Interviewer: The target is a Rha family transcriptional regulator from Pseudomonas, or possibly one domain of it: MSRVNHHAGVVGVPRLAVAQYLAGREYRGGLKALSIDMGMDYDLLQAKLNPSKAQYLTPEELERFMALACNNDVLLSISKASGGVAYRPIPMNSAADKYRALSLLSGKCSEIEGFVAEALEQEGTLTGTLYPRLEKLLLEYAQIVLGIVHGAQDSARAG

The starting minibinder is: DRRKELVLKLLRVIVKIARPIIEALEEAEKNPDISKDEKRAIKKLIEKMKRFEKAIEELIDRIEK

Here is the predicted structure of the unmutated complex.
Amino acid sequence: MSRVNHHAGVVGVPRLAVAQYLAGREYRGGLKALSIDMGMDYDLLQAKLNPSKAQYLTPEELERFMALACNNDVLLSISKASGGVAYRPIPMNSAADKYRALSLLSGKCSEIEGFVAEALEQEGTLTGTLYPRLEKLLLEYAQIVLGIVHGAQDSARAG
Amino acid sequence: DRRKELVLKLLRVIVKIARPIIEALEEAEKNPDISKDEKRAIKKLIEKMKRFEKAIEELIDRIEK
């Protein structure tokens, strides 16, 4: 009997508790390594990252977590709650950096175009599940654009 | 409804922030120091960004209908 995928229902930007849990699980060396790097007891960290428990990272612990394990989903989930979008600079120092950045932007544009085309072909009405998906794609696009501009400014100052 | 209006506001912002990037790429294309390969990649991205901008504008129109 095959197992049902218990995570199949995540649509759009996850709420912070879910984003933290997934980011901690994906940390290189797993949650044990993250607990060591955070200087926190493993069982305590596991409980604080579990979205089903009423335990939470303190603000100071969240700052350490962000420095070690932050990914795009954690960043989107925190910033979306305040009505904004947080981004990180994308390196623009070498020709390879610039090519990678342009490829990232090009790929995101293609992804959004494909989504729009499919939505329009399916008779033009955005369903409840389509709005969160489109929102996440557009926020990710904004992150890439802002990251490229900032990275280019950083590169110009260094040069 | 409320979700529709929020998505429309985001789509309008996305179109607005695409324009300065397209303008910056068009200026970078004019730089005589870039290689032929870089110039070709920039041109392709400009074309893709303009198609993207138009696709989003069409989506806005369809949602407002």

Designer: Every structure and outcome here is a prediction, with no affinity measurement behind it.

Interviewer: The first mutant has lysine in place of Glu58 and methionine in place of Ile63, on the binder's second helix. What happens?

Designer: Glu58 has no stable partner, while Ile63 rests on the target's Leu126. The modelled interface improves, making this the baseline. Lys58 reaches the target's Leu120, and Met63 adds its Tyr131. Longer side chains may cover more nonpolar surface, though either substitution could be responsible.

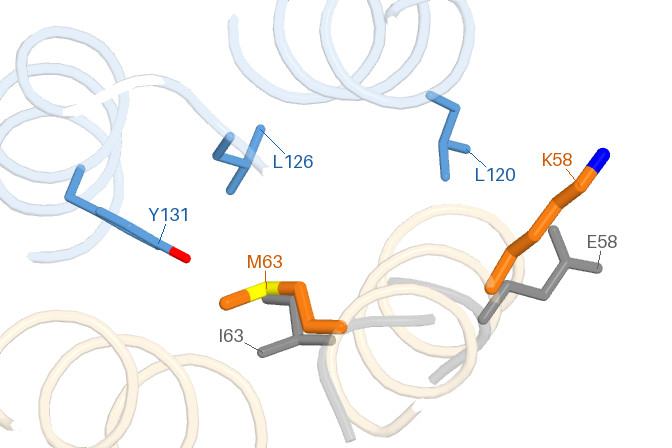
Met63 and Lys58 near Leu120, Leu126 and Tyr131, with old side chains gray, new ones orange and target residues blue. In every panel, a dashed line is a polar contact in that particular model; the discussion ignores those that don't recur across predictions.

Interviewer: What about isoleucine in place of Leu45, with glycine in place of Arg62?

Designer: Leu45 touches the target's Leu102, Leu105 and Ser106; Arg62 lies against its Leu120 and hydrogen-bonds to that backbone. This scores below the baseline. Ile45 keeps only Leu102, and Gly62 merely grazes the target's Gly124. Lost contacts and glycine's poor helix propensity could both contribute.

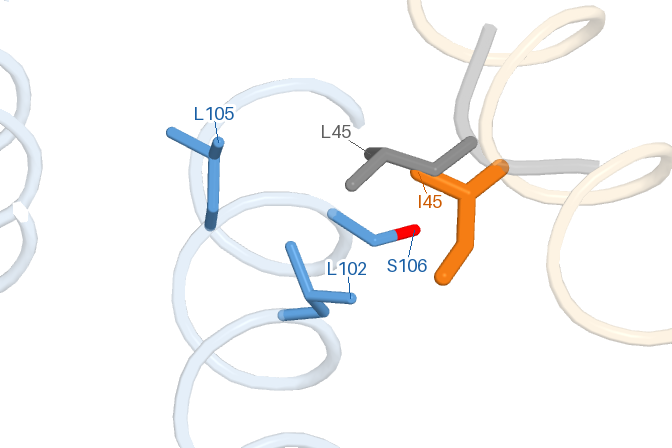
Isoleucine in place of Leu45, near target Leu102, Leu105 and Ser106.

Interviewer: And methionine in place of Leu11, with leucine in place of Phe52?

Designer: Leu11, on the first helix, meets the target's Leu138, and Phe52 its Cys109, Ile112 and Tyr141. Computed binding goes up sharply, and both substitutions carry forward. Met11 keeps Leu138, Leu52 adds the target's Glu113, and binder Ile14 and Ile17 reach its Ala142. Perhaps removing the bulky ring lets the helices settle closer, but neither substitution is isolated.

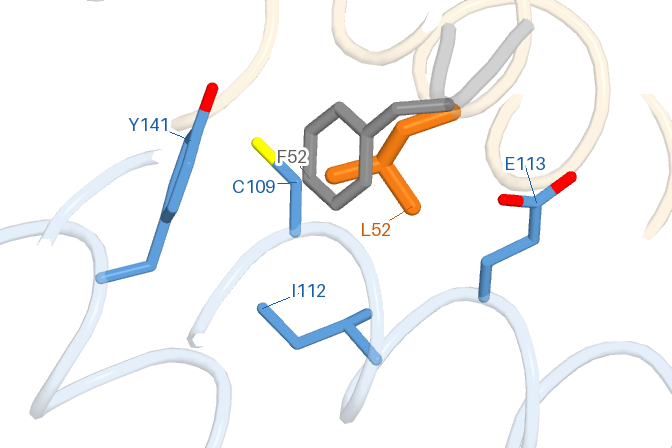
Leucine in place of Phe52, near target Cys109, Ile112, Glu113 and Tyr141.

Interviewer: How does lysine in place of Ile17 fare, with aspartate in place of Glu38?

Designer: Ile17 covers the target's Ala142 and Val145; Glu38 has no lasting contact. The modelled interface deteriorates. Lys17 only brushes Val145, and Asp38 remains unengaged. Lost nonpolar contact is plausible, though aspartate might also weaken the helix.

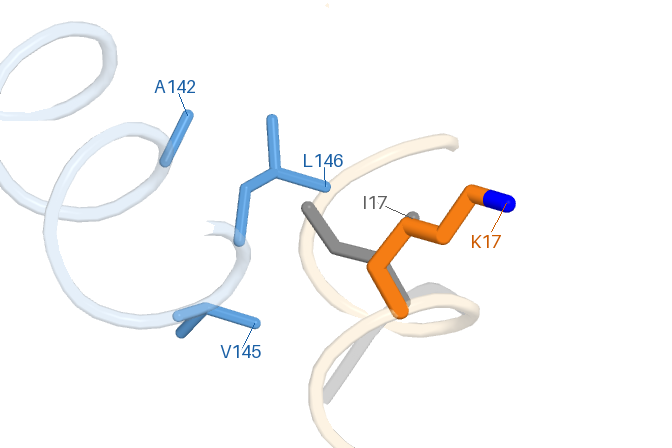
Lysine in place of Ile17, near target Ala142, Val145 and Leu146.

Interviewer: Tyrosine in place of Lys4?

Designer: Lys4 just skims the target's Tyr131. Computed binding holds steady, so the baseline stays. The new ring also makes only glancing contact, suggesting a peripheral position.

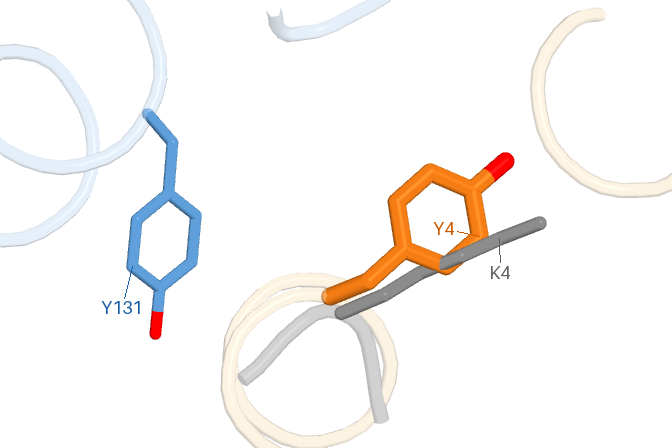
Tyrosine in place of Lys4, near target Tyr131.

Interviewer: What does tyrosine in place of Leu10 do?

Designer: Leu10 sits against the target's Leu138 and Leu139. The mutant scores level with the baseline. Tyr10 keeps both and adds the target's Glu135, so there seems to be room for a ring but little reward.

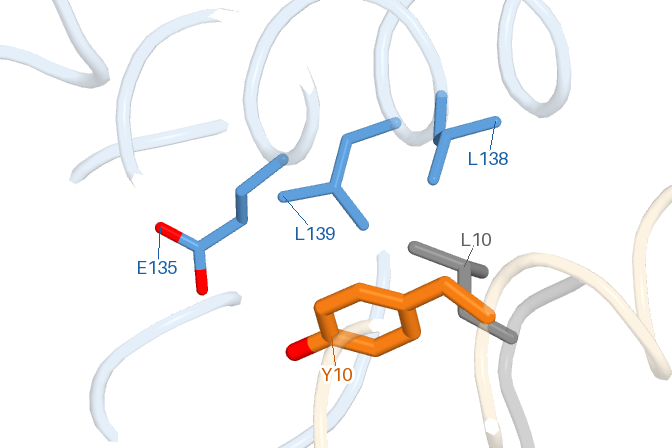
Tyrosine in place of Leu10, near target Glu135, Leu138 and Leu139.

Interviewer: And serine in place of Arg3?

Designer: Arg3 touches the target's Tyr131 and lies near its Lys80, another positive charge. The modelled interface is essentially unchanged. Serine keeps the Tyr131 contact, and any repulsion it relieves appears minor.

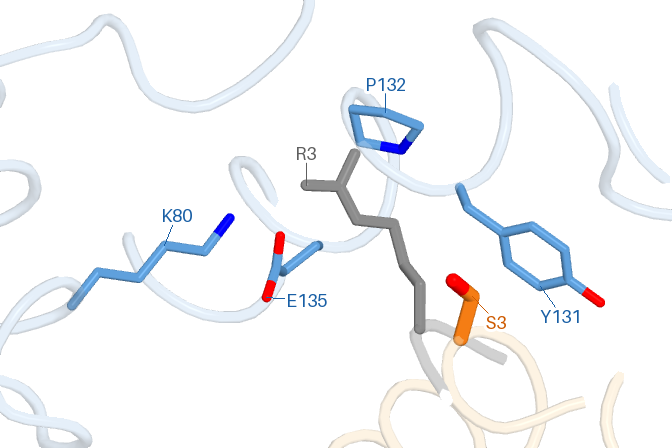
Serine in place of Arg3, near target Lys80, Tyr131, Pro132 and Glu135.

Interviewer: Suppose there is phenylalanine in place of Arg3, and tyrosine in place of Ala18?

Designer: Arg3 sits as before, and Ala18 nestles against the target's Tyr141. Computed binding goes down steeply. The binder cannot be placed reliably, so contacts offer no explanation. Crowding at position 18 is one possibility.

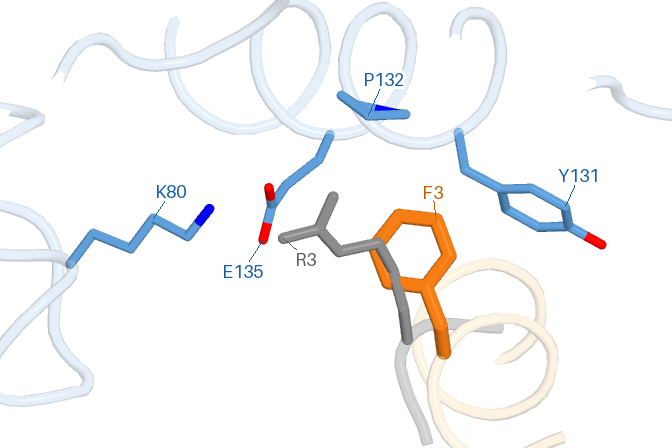
Phenylalanine in place of Arg3, near target Lys80, Tyr131, Pro132 and Glu135.

Interviewer: What about methionine in place of Val7?

Designer: Val7 contacts the target's Tyr131 and Leu134. This scores above the baseline and replaces it. Met7 extends to the target's Leu126 and Glu135 too, probably filling space that valine cannot reach. Binder Arg62 also gains a salt bridge to the target's Glu123, while Met11 loses its target contact.

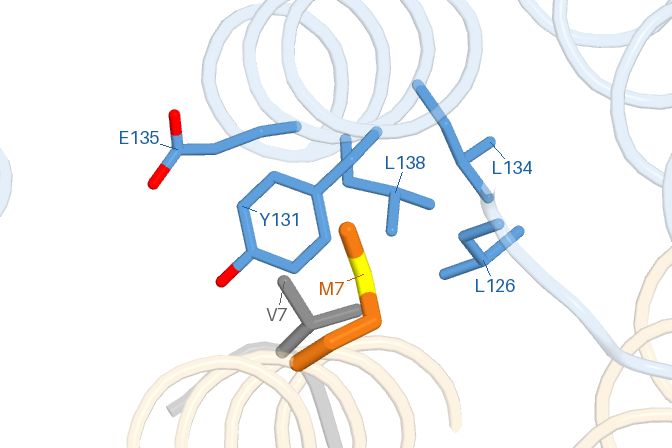
Methionine in place of Val7, near target Leu126, Tyr131, Leu134, Glu135 and Leu138.

Interviewer: Leucine in place of Lys58?

Designer: Lys58 leans on the target's Leu120. Computed binding hardly moves, and lysine stays. Leucine makes the same contact, suggesting that the carbon chain matters more than the charge.

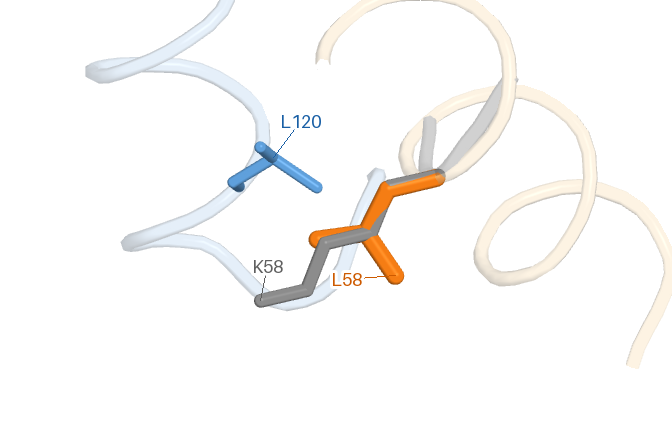
Leucine in place of Lys58, near target Leu120.

Interviewer: How about methionine in place of Ile21?

Designer: Ile21 meets the target's Ile148 and Val149. The score matches the baseline's. Met21 trades Val149 for the target's Val145, apparently an even exchange of nonpolar contacts.

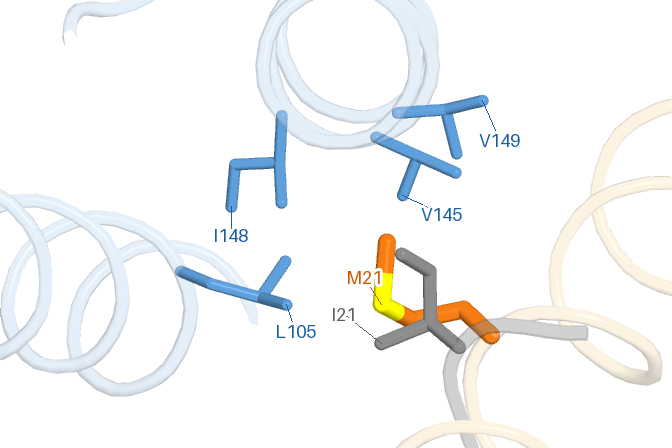
Methionine in place of Ile21, near target Leu105, Val145, Ile148 and Val149.

Interviewer: And lysine in place of Arg51?

Designer: Arg51 forms a salt bridge with the target's Glu113. The modelled interface stays much the same. Lysine preserves the bridge, so either positive side chain seems adequate.

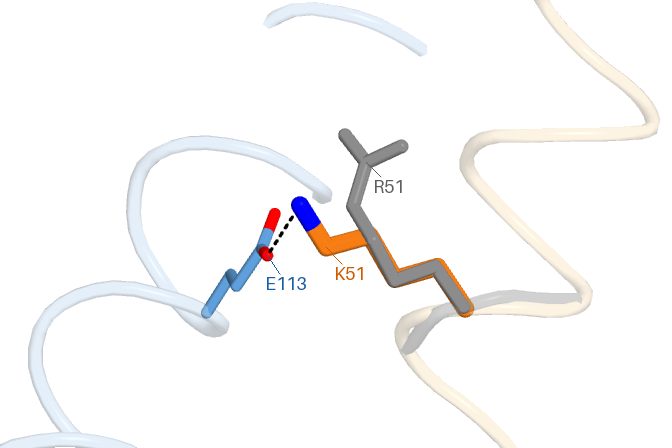
Lysine in place of Arg51, near target Glu113.

Interviewer: What comes of methionine in place of Ile14, with tyrosine in place of Met63?

Designer: Ile14 touches the target's Leu138, Tyr141 and Ala142, and Met63 its Gly124 and Leu126. Computed binding goes down. Met14 loses Ala142 and Tyr63 loses Gly124. The rigid ring may fit that target loop less well, but the effects cannot be separated.

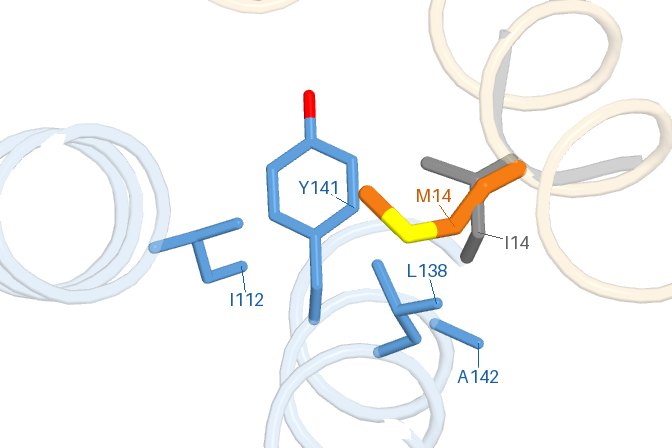
Methionine in place of Ile14, near target Ile112, Leu138, Tyr141 and Ala142.

Interviewer: Serine in place of Ala55?

Designer: Ala55 lightly touches the target's Val116 and Leu120. This scores on a par with the baseline. Serine also brushes the target's Glu113, probably too faintly to matter.

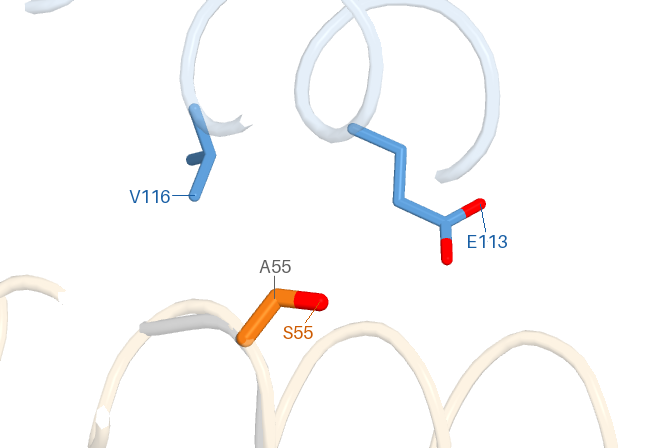
Serine in place of Ala55, near target Glu113 and Val116.

Interviewer: What about aspartate in place of Ile14, with lysine in place of Ile17?

Designer: Together these isoleucines cover the target's Leu138, Tyr141, Ala142 and Val145. Computed binding is about the same, and the baseline stands. Asp14 retains Leu138 and Tyr141, while Lys17 shifts to the target's Leu146. The contacts don't explain this tolerance of charge, though opposite charges a helical turn apart might pair. Lys17 is evidently not always costly.

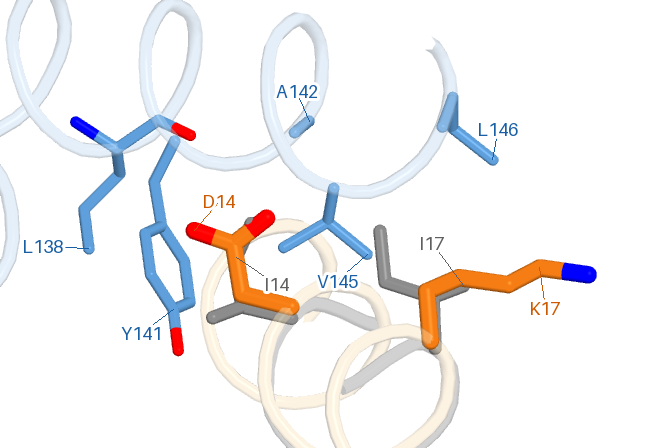
Aspartate in place of Ile14 and lysine in place of Ile17, near target Leu138, Tyr141, Ala142, Val145 and Leu146.

Interviewer: And methionine in place of Leu10, with tyrosine in place of Ala18?

Designer: Leu10 now touches the target's Glu135, Leu138 and Leu139, and Ala18 its Tyr141. The modelled interface deteriorates badly. Both replacements keep those partners, but binder Ile14 and Ile17 lose the target's Ala142, and Ile21 loses its Ile148. Tyr18, shared by both steep declines, may wedge the helices apart, although it never appears alone.

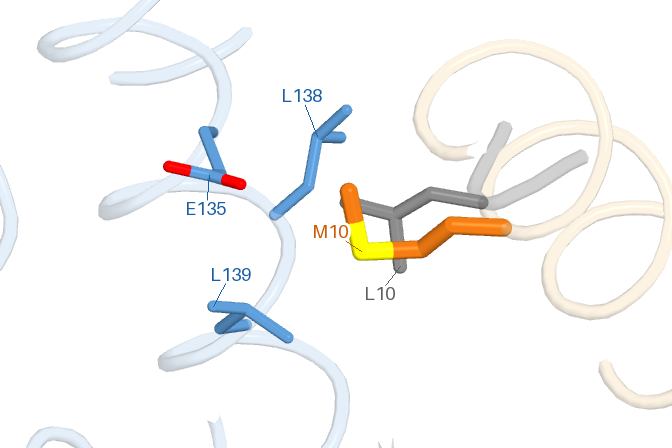
Methionine in place of Leu10, near target Glu135, Leu138 and Leu139.

Interviewer: What happens with isoleucine in place of Arg3 and glutamine in place of Met63?

Designer: Arg3 touches the target's Tyr131, with a backbone hydrogen bond, and Met63 rests on its Gly124 and Leu126. The mutant scores below the baseline. Ile3 keeps the contact without the bond. Gln63 hydrogen-bonds to Gly124's backbone but leaves Leu126, and binder Arg62 loses its salt bridge. Since position 3 tolerates serine, glutamine is the likelier cause.

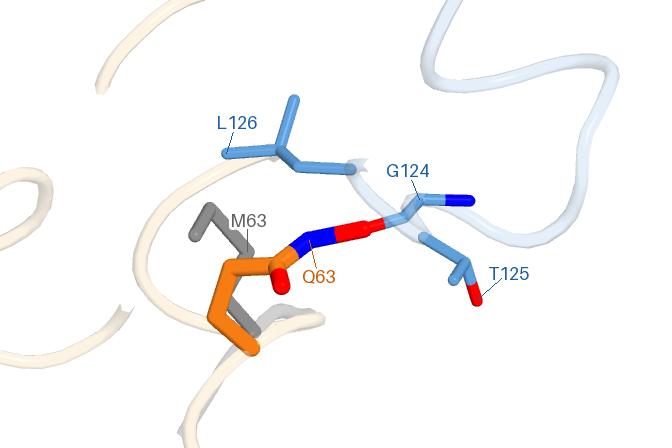
Glutamine in place of Met63, near target Gly124, Thr125 and Leu126.

Interviewer: Which design comes out best?

Designer: The one carrying Met7, Met11, Leu52, Lys58 and Met63, which scores far above the start with a confidently predicted interface: DRRKELMLKLMRVIVKIARPIIEALEEAEKNPDISKDEKRAIKKLIEKMKRLEKAIEKLIDRMEK

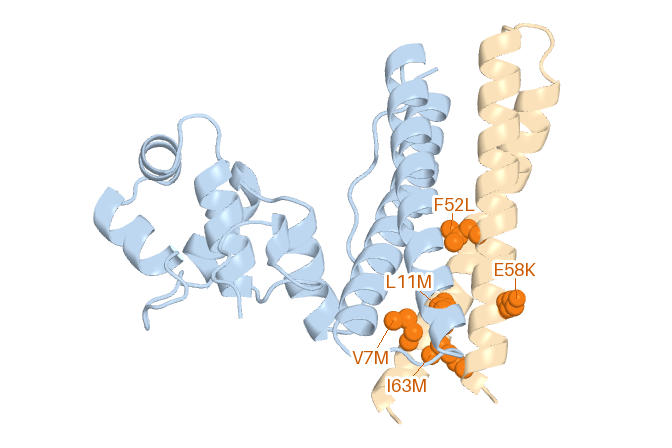
The final complex, with target pale blue, binder pale orange and side chains that differ from the start as orange spheres.

Interviewer: What does this target want from a binder?

Designer: The predictions favor two helices presenting mostly nonpolar side chains. On the first, Met7 reaches the target's Leu126, Tyr131 and Leu134, while Leu10, Ile14, Ile17 and Ile21 follow its helix from Glu135 to Val149, with some freedom of side chain. Position 18 seems to need something small against the target's Tyr141.

On the second, they favor Leu45 by the target's Leu102 and Leu105, Leu52 by its Ile112 and Tyr141, a long carbon chain at 58 and Leu59 by its Leu120, and Met63 by its Leu126. Binder Lys48 hydrogen-bonds to the target's Ser106 and Ser110, while positive charges at 51 and 62 meet its Glu113 and Glu123.

Above all, they disfavor tyrosine at 18, and more tentatively tyrosine or glutamine at 63, or isoleucine at 45 with glycine at 62. All these warnings come from paired substitutions.